Student: What is the target, and where does the binder sit?

Tutor: It is a DUF1653 domain-containing protein from Bacillus, possibly just one domain of it. Our nanobody covers a site made of helix, strand and loop residues.

Student: Here is the target: MVTCTSIINRKNIVFGVIALPVTEFTGDFVDLRENLVAQDAHTPDGEAIREVRLYCYKGVVFIDREKPHVIYQAEVDYGTDKVWAREVDEFFGMQKLPSGELVKRFVMIETNK

And the starting nanobody: EVQLVESGGGLVQPGGSLRLSCAASDYTYSIDSMGWYRQAPGKGREFVAAILRGGATLYADSVKGRFTISRDNSKNTVYLQMNSLRAEDTAVYYCAANVNRPSSSSYWGQGTQVTVSS

Co-folded model of the target and the binder:
């Protein structure tokens, strides 16, 4: 199993998929299923967590946003419907620590078993 | 069971406009997405436009900038404003709706003819 850990939050992620903007969908919309909402990882601190709608077409996930997102589930939420959405650029990008140092937001930790 | 009633088709000259409407007849179901397909003689059915439950709109490349889809959720009605019509827009236009509860189902109207001719 491959897991990722947020450097700041030390949370493990048990799976992740890429969701594309739903405006890029080109199949038959009658087969587009509304399965889940995701928790918006970009919700400002102190605000109630925003939800964003997800769509599924033949195993491909789409999101009601303008940018591609990683849809992921934290280890603590395993076995529930709770998933997070974070922009791909931010998920794989850098963040600035209070010290001013830039670090990767998530790093992959390989578990050998 | 959802039934879709289409209206607004007709004959129009190139460059003209038409507005199609499609009303769902049953308020006991929550309709998720609504949209339009079209079928010209001898061709397969092709996607035209859709509006999703969250308000996102989808358009075929051939109609972007000319057609506008909108929805009145209080009436379960979808509209297709067709501007700058061309001969190649001639087709039967079908309304479609997607319902995910109680189980996933799609529903289709019987179609309305749009003819763009001089």
């Amino acid at each position: 199993m491959v897991t990722c850990t947020s450097i700041i939050n030390r949370k493990n992620i048990v799976f992740g998929v890429i969701a594309l903007p739903v405006t890029e969908f080109t199949g038959d919309f009658v087969d587009l299923r509304e399965n889940l909402v995701a928790q918006d990882a970009h919700t400002p601190d102190g605000e109630a967590i925003r939800e964003v709608r997800l769509y599924c077409y033949k195993g491909v996930v789409f999101i009601d946003r303008e940018k591609p997102h990683v849809i992921y589930q934290a280890e603590v939420d395993y076995g529930t419907d709770k998933v997070w959405a974070r922009e791909v650029d931010e998920f794989f990008g850098m963040q600035k620590l209070p010290s001013g140092e830039l670090v990767k937001r998530f790093v992959m930790i390989e578990t050998n078993k | 069971e959802v039934q879709l009633v289409e209206s607004g088709g007709g004959l129009v000259q190139p460059g003209g406009s038409l507005r199609l409407s499609c009303a769902a007849s049953d308020y006991t179901y929550s309709i998720d997405s609504m949209g339009w397909y079209r079928q010209a003689p001898g061709k397969g059915r092709e996607f035209v436009a859709a509006i999703l439950r969250g308000g996102a709109t989808l358009y075929a490349d051939s109609v972007k900038g000319r057609f506008t889809i909108s929805r009145d959720n209080s009436k379960n009605t979808v509209y297709l404003q067709m501007n700058s019509l061309r001969a190649e827009d001639t087709a039967v236009y079908y309304c479609a709706a997607n319902v995910n509860r109680p189980s996933s189902s799609s529903y289709w109207g019987q179609g309305t003819q749009v003819t763009v001719s001089s």

Tutor: We number each chain sequentially, without an antibody scheme. Initially, the binder's S33, Y37, F47, A50 and A96 surround target F29, while its N98, S106 and W108 meet target V30. All structures and binding changes here are computed, with no measurement to confirm them.

Student: What does L52->F do in the binder's CDR2?

Tutor: Predicted binding is stronger. Leucine rests against target V22, L32 and Y55; phenylalanine keeps those and reaches D64, probably filling this largely hydrophobic patch better. Binder D32 also gains a salt bridge with target R53 and a hydrogen bond to target Y55. This becomes the working design.

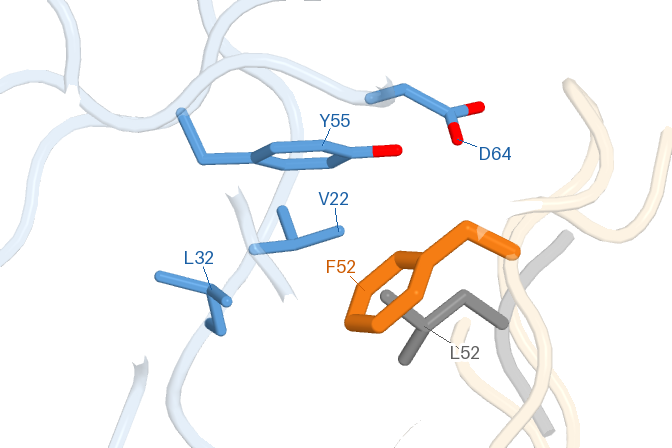
L52->F beside target V22, L32, Y55 and D64, with the old side chain gray, the new one orange and target residues blue. Only one of the repeated predictions is pictured each time, with dashes for its possible hydrogen bonds; the text follows the consensus of the predictions, so the two can differ.

Student: And R101->H in CDR3?

Tutor: It is predicted to be harmless, without benefit. Arginine sits near the like-charged target R53, while histidine makes no lasting contact. We keep arginine.

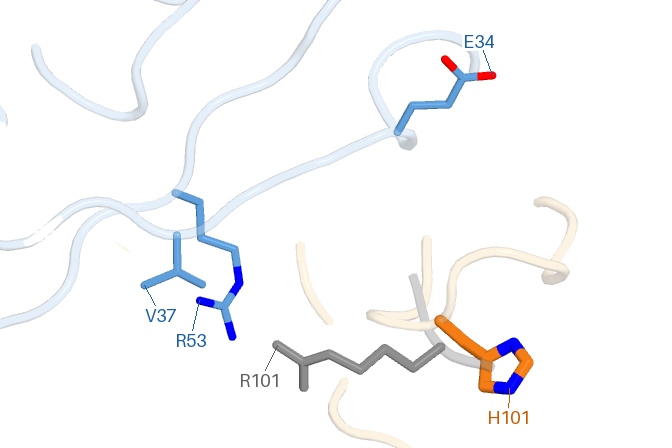
R101->H with target E34, V37 and R53.

Student: How about A56->I + V99->L?

Tutor: The pair is predicted to be helpful. In CDR2, alanine touches target R65 and hydrogen-bonds through its backbone to D64; isoleucine instead spreads across V22, R65 and E66. In CDR3, leucine grazes target N35, where valine had no stable partner. Extra buried surface may explain the gain, though neither change is isolated. Both carry forward.

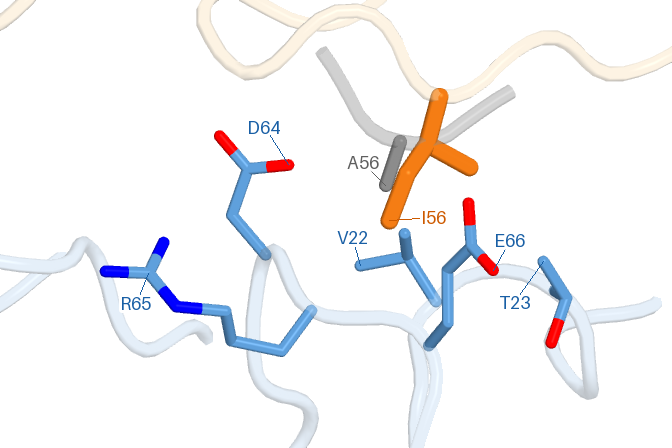
A56->I with target V22, T23, D64, R65 and E66.

Student: What about D32->E in CDR1 + S106->K in CDR3?

Tutor: Predicted binding is much weaker. Glutamate gives up aspartate's hydrogen bond to target Y55 and pairs with target R53, close to the like-charged E34. Lysine trades serine's hydrogen bonds to target V30 and R33 for a salt bridge with D31. Those bridges apparently cannot offset the disruption, so we take neither change.

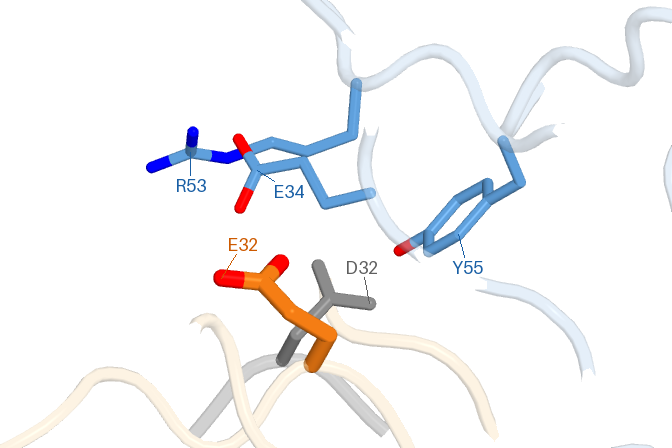
D32->E with target E34, R53 and Y55.

Student: And A97->Q + P102->R, both in CDR3?

Tutor: Together they give stronger predicted binding and join the working design. Neither old residue holds a contact, and the new ones only brush target V30 and R33, respectively. The benefit may be indirect: binder Y37 gains hydrogen bonds to target D28 and the V30 backbone, and binder F52 reaches F29, although binder D32 lets go of target Y55.

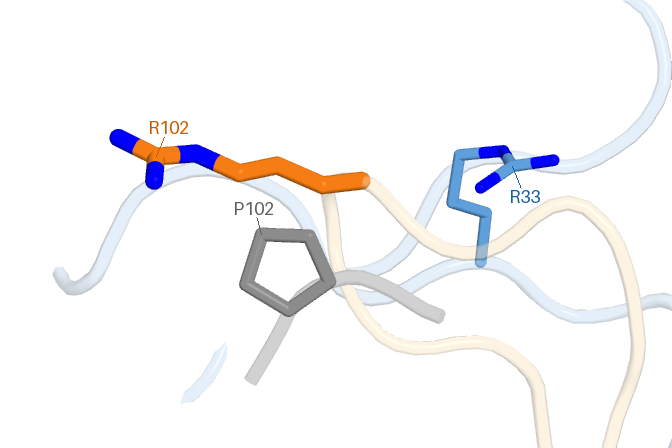
P102->R near target R33.

Student: What happens with S33->G + S106->R?

Tutor: Predicted binding is about the same, so both serines stay. Glycine in CDR1 loosens the contact with target F29, while arginine keeps touching V30 and adds a salt bridge to target D31. The effects may cancel, or both be small.

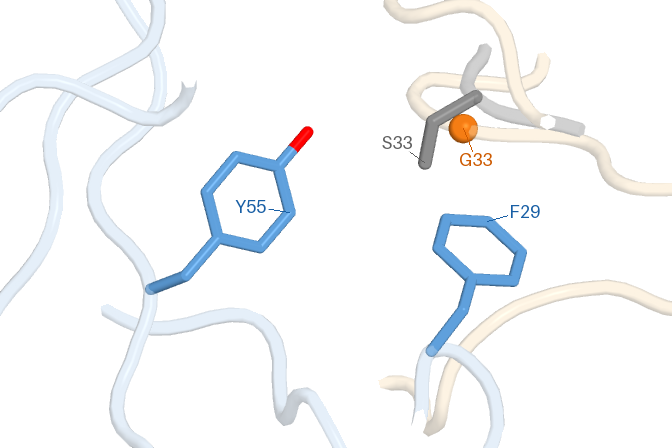
S33->G with target F29 and Y55.

Student: How does L58->E + N98->Y fare?

Tutor: It is predicted to be very harmful, and we drop it. The complex cannot be placed reliably, so the new contacts are unknown. Leucine in CDR2 skims target V22, T23 and F25, a poor setting for a charge. Asparagine in CDR3 nestles against target F29, V30 and L32 and bonds to the L32 backbone, where tyrosine may not fit.

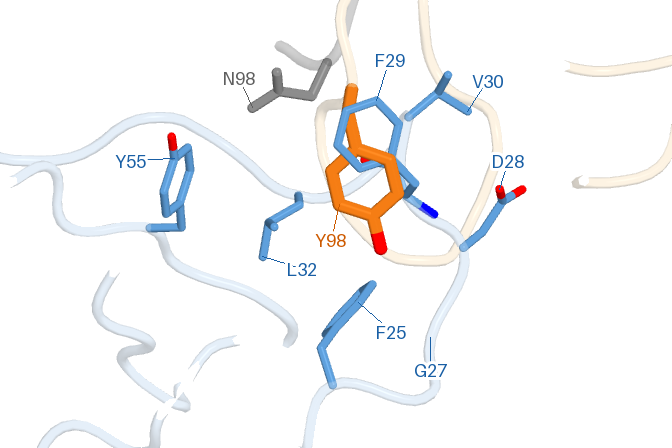
N98->Y laid onto the earlier pose, with target F25, F29, V30, L32 and Y55.

Student: And A50->L + G54->P in CDR2?

Tutor: Predicted binding is far weaker, with no trustworthy pose. Alanine lies against target F29, which leucine could crowd. Glycine's backbone hydrogen-bonds to target D64, whereas proline lacks an amide hydrogen and restricts the turn. We keep the originals.

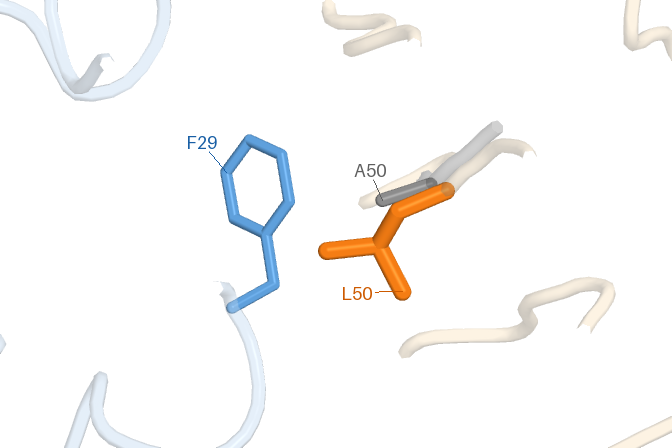
A50->L beside target F29.

Student: What of I56->T + L99->V?

Tutor: This candidate is predicted to be harmful and is left behind. Isoleucine covers target V22, T23, R65 and E66; threonine retains only V22. In the working design, leucine lies along target D31 and R33, pairing backbones with L32 and E34. Valine loses D31 and shifts one bond from L32 to V30. Smaller side chains plausibly cover too little.

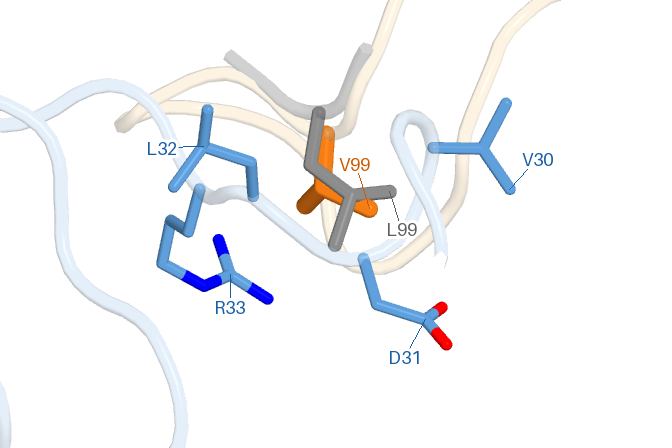
L99->V with target V30, D31, L32 and R33.

Student: And S33->K + G35->D in CDR1?

Tutor: Predicted binding becomes much weaker, so neither stays. Lysine replaces serine's packing against target F29 with a bond to its backbone and contacts with target L32 and Y55. Aspartate, like glycine, just grazes F29. Binder N98 loses target F29 and L32. Charges in these nonpolar surroundings are probably costly.

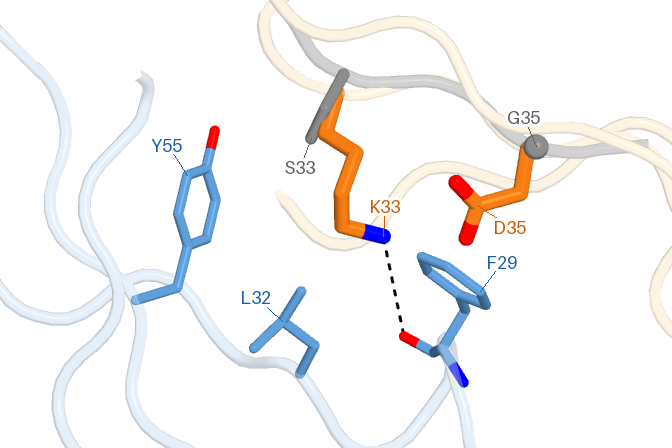
S33->K + G35->D with target F29, L32 and Y55.

Student: What does A50->N + R101->Q do?

Tutor: It is predicted to be very harmful. Asparagine still meets target F29, but binder S33 and N98 lose that ring. Arginine by now lies against target E34 and N35 and forms a salt bridge with D81; glutamine offers only a hydrogen bond to the N35 backbone. Either could be responsible, and we keep neither.

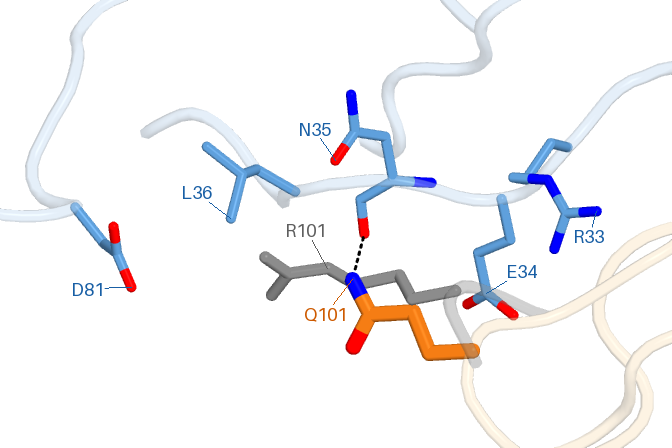
R101->Q with target R33, E34, N35, L36 and D81.

Student: How about G35->D + A50->H?

Tutor: Predicted binding is far weaker. Both larger, polar residues press against target F29, the pose shifts, and binder Y37 loses hydrogen bonds to target D28 and F29. The ring's pocket seems overfilled, so the working design stands.

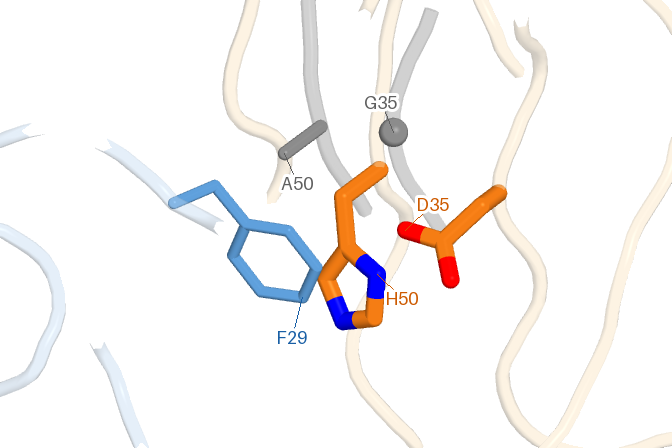
G35->D + A50->H around target F29.

Student: And S103->A in CDR3?

Tutor: That is predicted to be harmless. Either residue hydrogen-bonds through its backbone to target R33, so the hydroxyl looks dispensable. With nothing gained, serine stays.

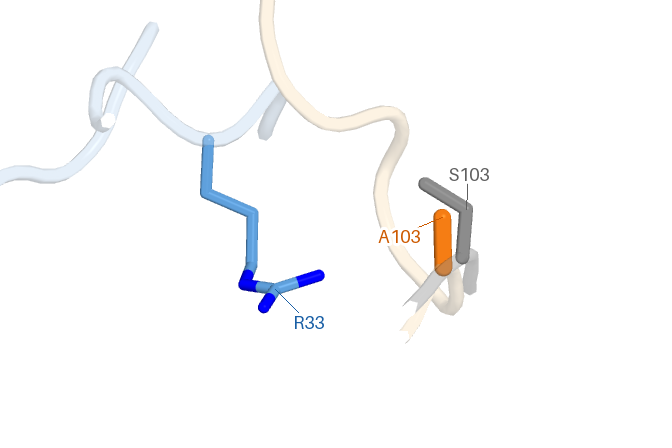
S103->A beside target R33.

Student: What about F52->L + L99->M?

Tutor: The pair gives much weaker predicted binding and is discarded. Leucine loses phenylalanine's contact with target L32, while methionine loses target D31 and the backbone bond to L32. Binder D32's salt bridge also disappears. The first candidate suggests that removing the ring contributes, but methionine's share is unknown.

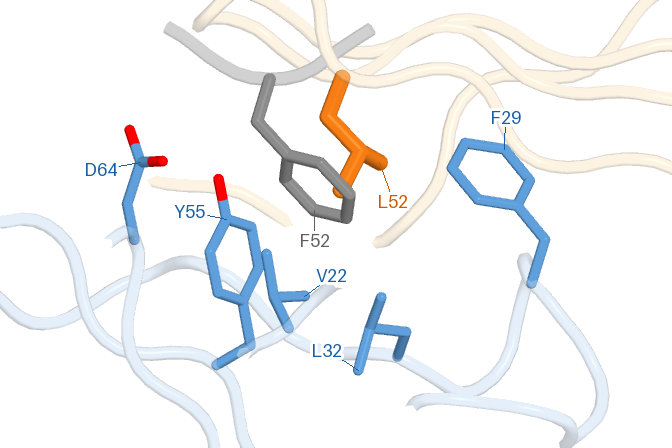
F52->L with target V22, F29, L32, Y55 and D64.

Student: And G54->D + L99->I?

Tutor: They are predicted to be very harmful, so we pass. Aspartate pairs with target R65 but loses glycine's bond to D64 and faces its negative charge. Isoleucine, which branches nearer the backbone, loses leucine's pairing with target L32 and E34 and meets F29 and V30 in a shifted pose. Repulsion and shape could both matter.

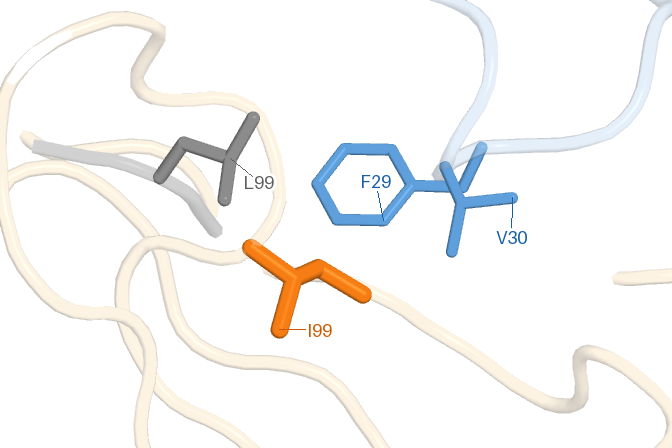
L99->I near target F29 and V30, with the old binder laid onto the new pose.

Student: What does N100->G do in CDR3?

Tutor: Predicted binding hardly changes. Asparagine's backbone bond to target R33 gives way to light contact with R33 and E34, and binder L99 loses one backbone bond. The side chain seems to matter little, but we retain it.

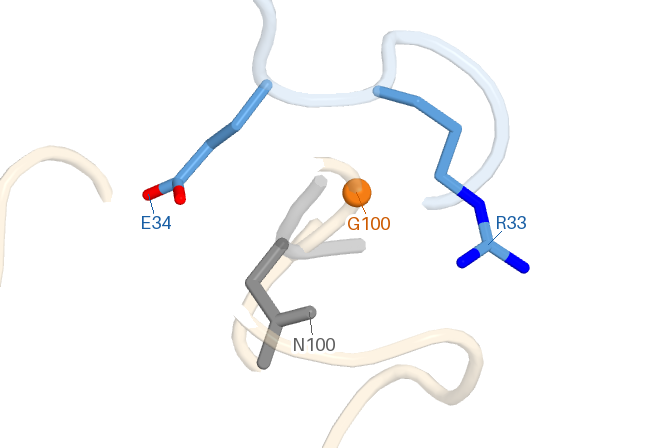
N100->G with target R33 and E34.

Student: And D32->N?

Tutor: Predicted binding is weaker. Aspartate forms a salt bridge with target R53 despite the nearby E34; neutral asparagine holds no contact, and binder L99 and R101 lose some of theirs. The charge seems worth having, so aspartate stays.

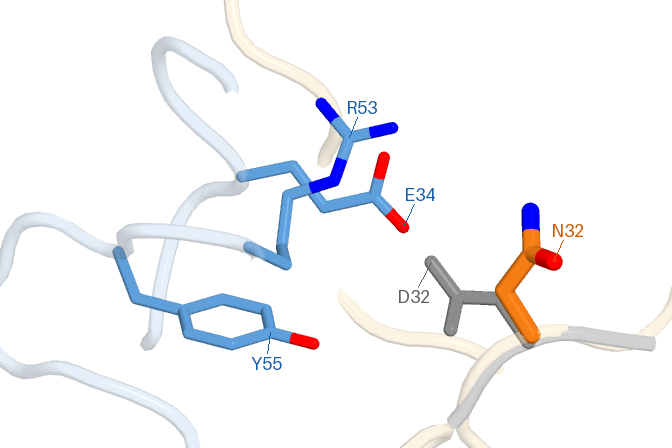
D32->N with target E34, R53 and Y55.

Student: How about R53->A in CDR2 + R101->K?

Tutor: The combination is predicted to be neutral and is not adopted. Alanine removes a like-charge approach to target R53 and brushes D64. Lysine keeps target E34 and N35 and adds a backbone bond to R33, but lacks the D81 salt bridge, which therefore may not be essential.

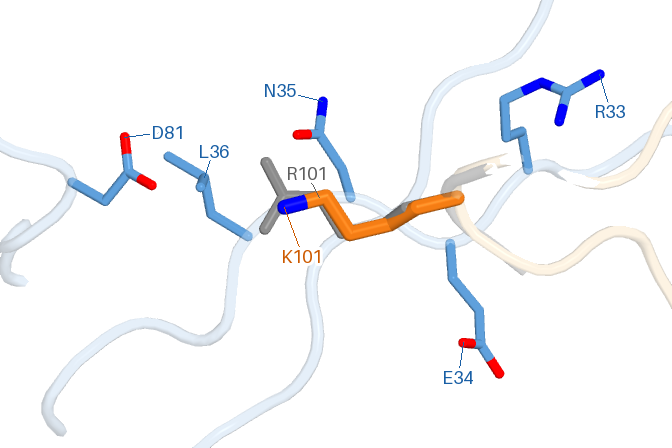
R101->K with target R33, E34, N35, L36 and D81.

Student: Which design comes out best?

Tutor: The one carrying L52->F + A56->I + A97->Q + V99->L + P102->R, with a confidently modelled interface and far stronger predicted binding than the start: EVQLVESGGGLVQPGGSLRLSCAASDYTYSIDSMGWYRQAPGKGREFVAAIFRGGITLYADSVKGRFTISRDNSKNTVYLQMNSLRAEDTAVYYCAQNLNRRSSSSYWGQGTQVTVSS

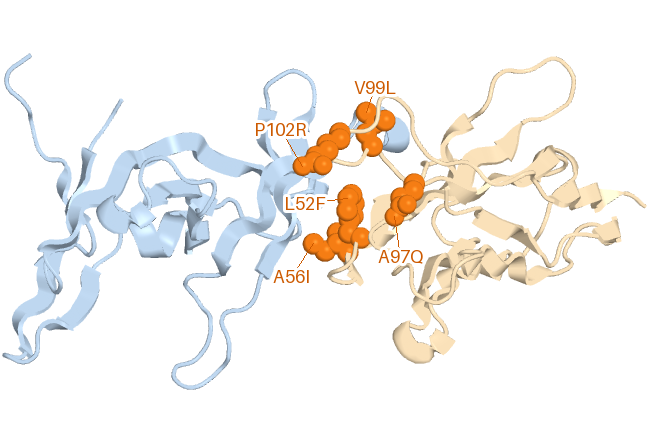
The final complex, target pale blue and binder pale orange, with side chains that differ from the start as orange spheres.

Student: So what does this target want?

Tutor: The predictions favor a snug pocket for target F29 and V30, formed by binder Y37, F47, N98 and W108, with small residues at binder positions 33, 35 and 50. They favor an aromatic ring at 52 against target V22, L32 and Y55, and aspartate at 32 facing target R53. Isoleucine at 56 and leucine at 99 work as a pair, the latter aligning its backbone with target L32 and E34. Q97 and R102 help together, perhaps indirectly, while binder positions 100 and 103 tolerate smaller residues.

They disfavor bulk or charge around target F29 and replacing binder G54, though that evidence comes from paired changes. Avoid counting on an added salt bridge alone: those to target D31 and R65 bring no predicted gain in these candidates.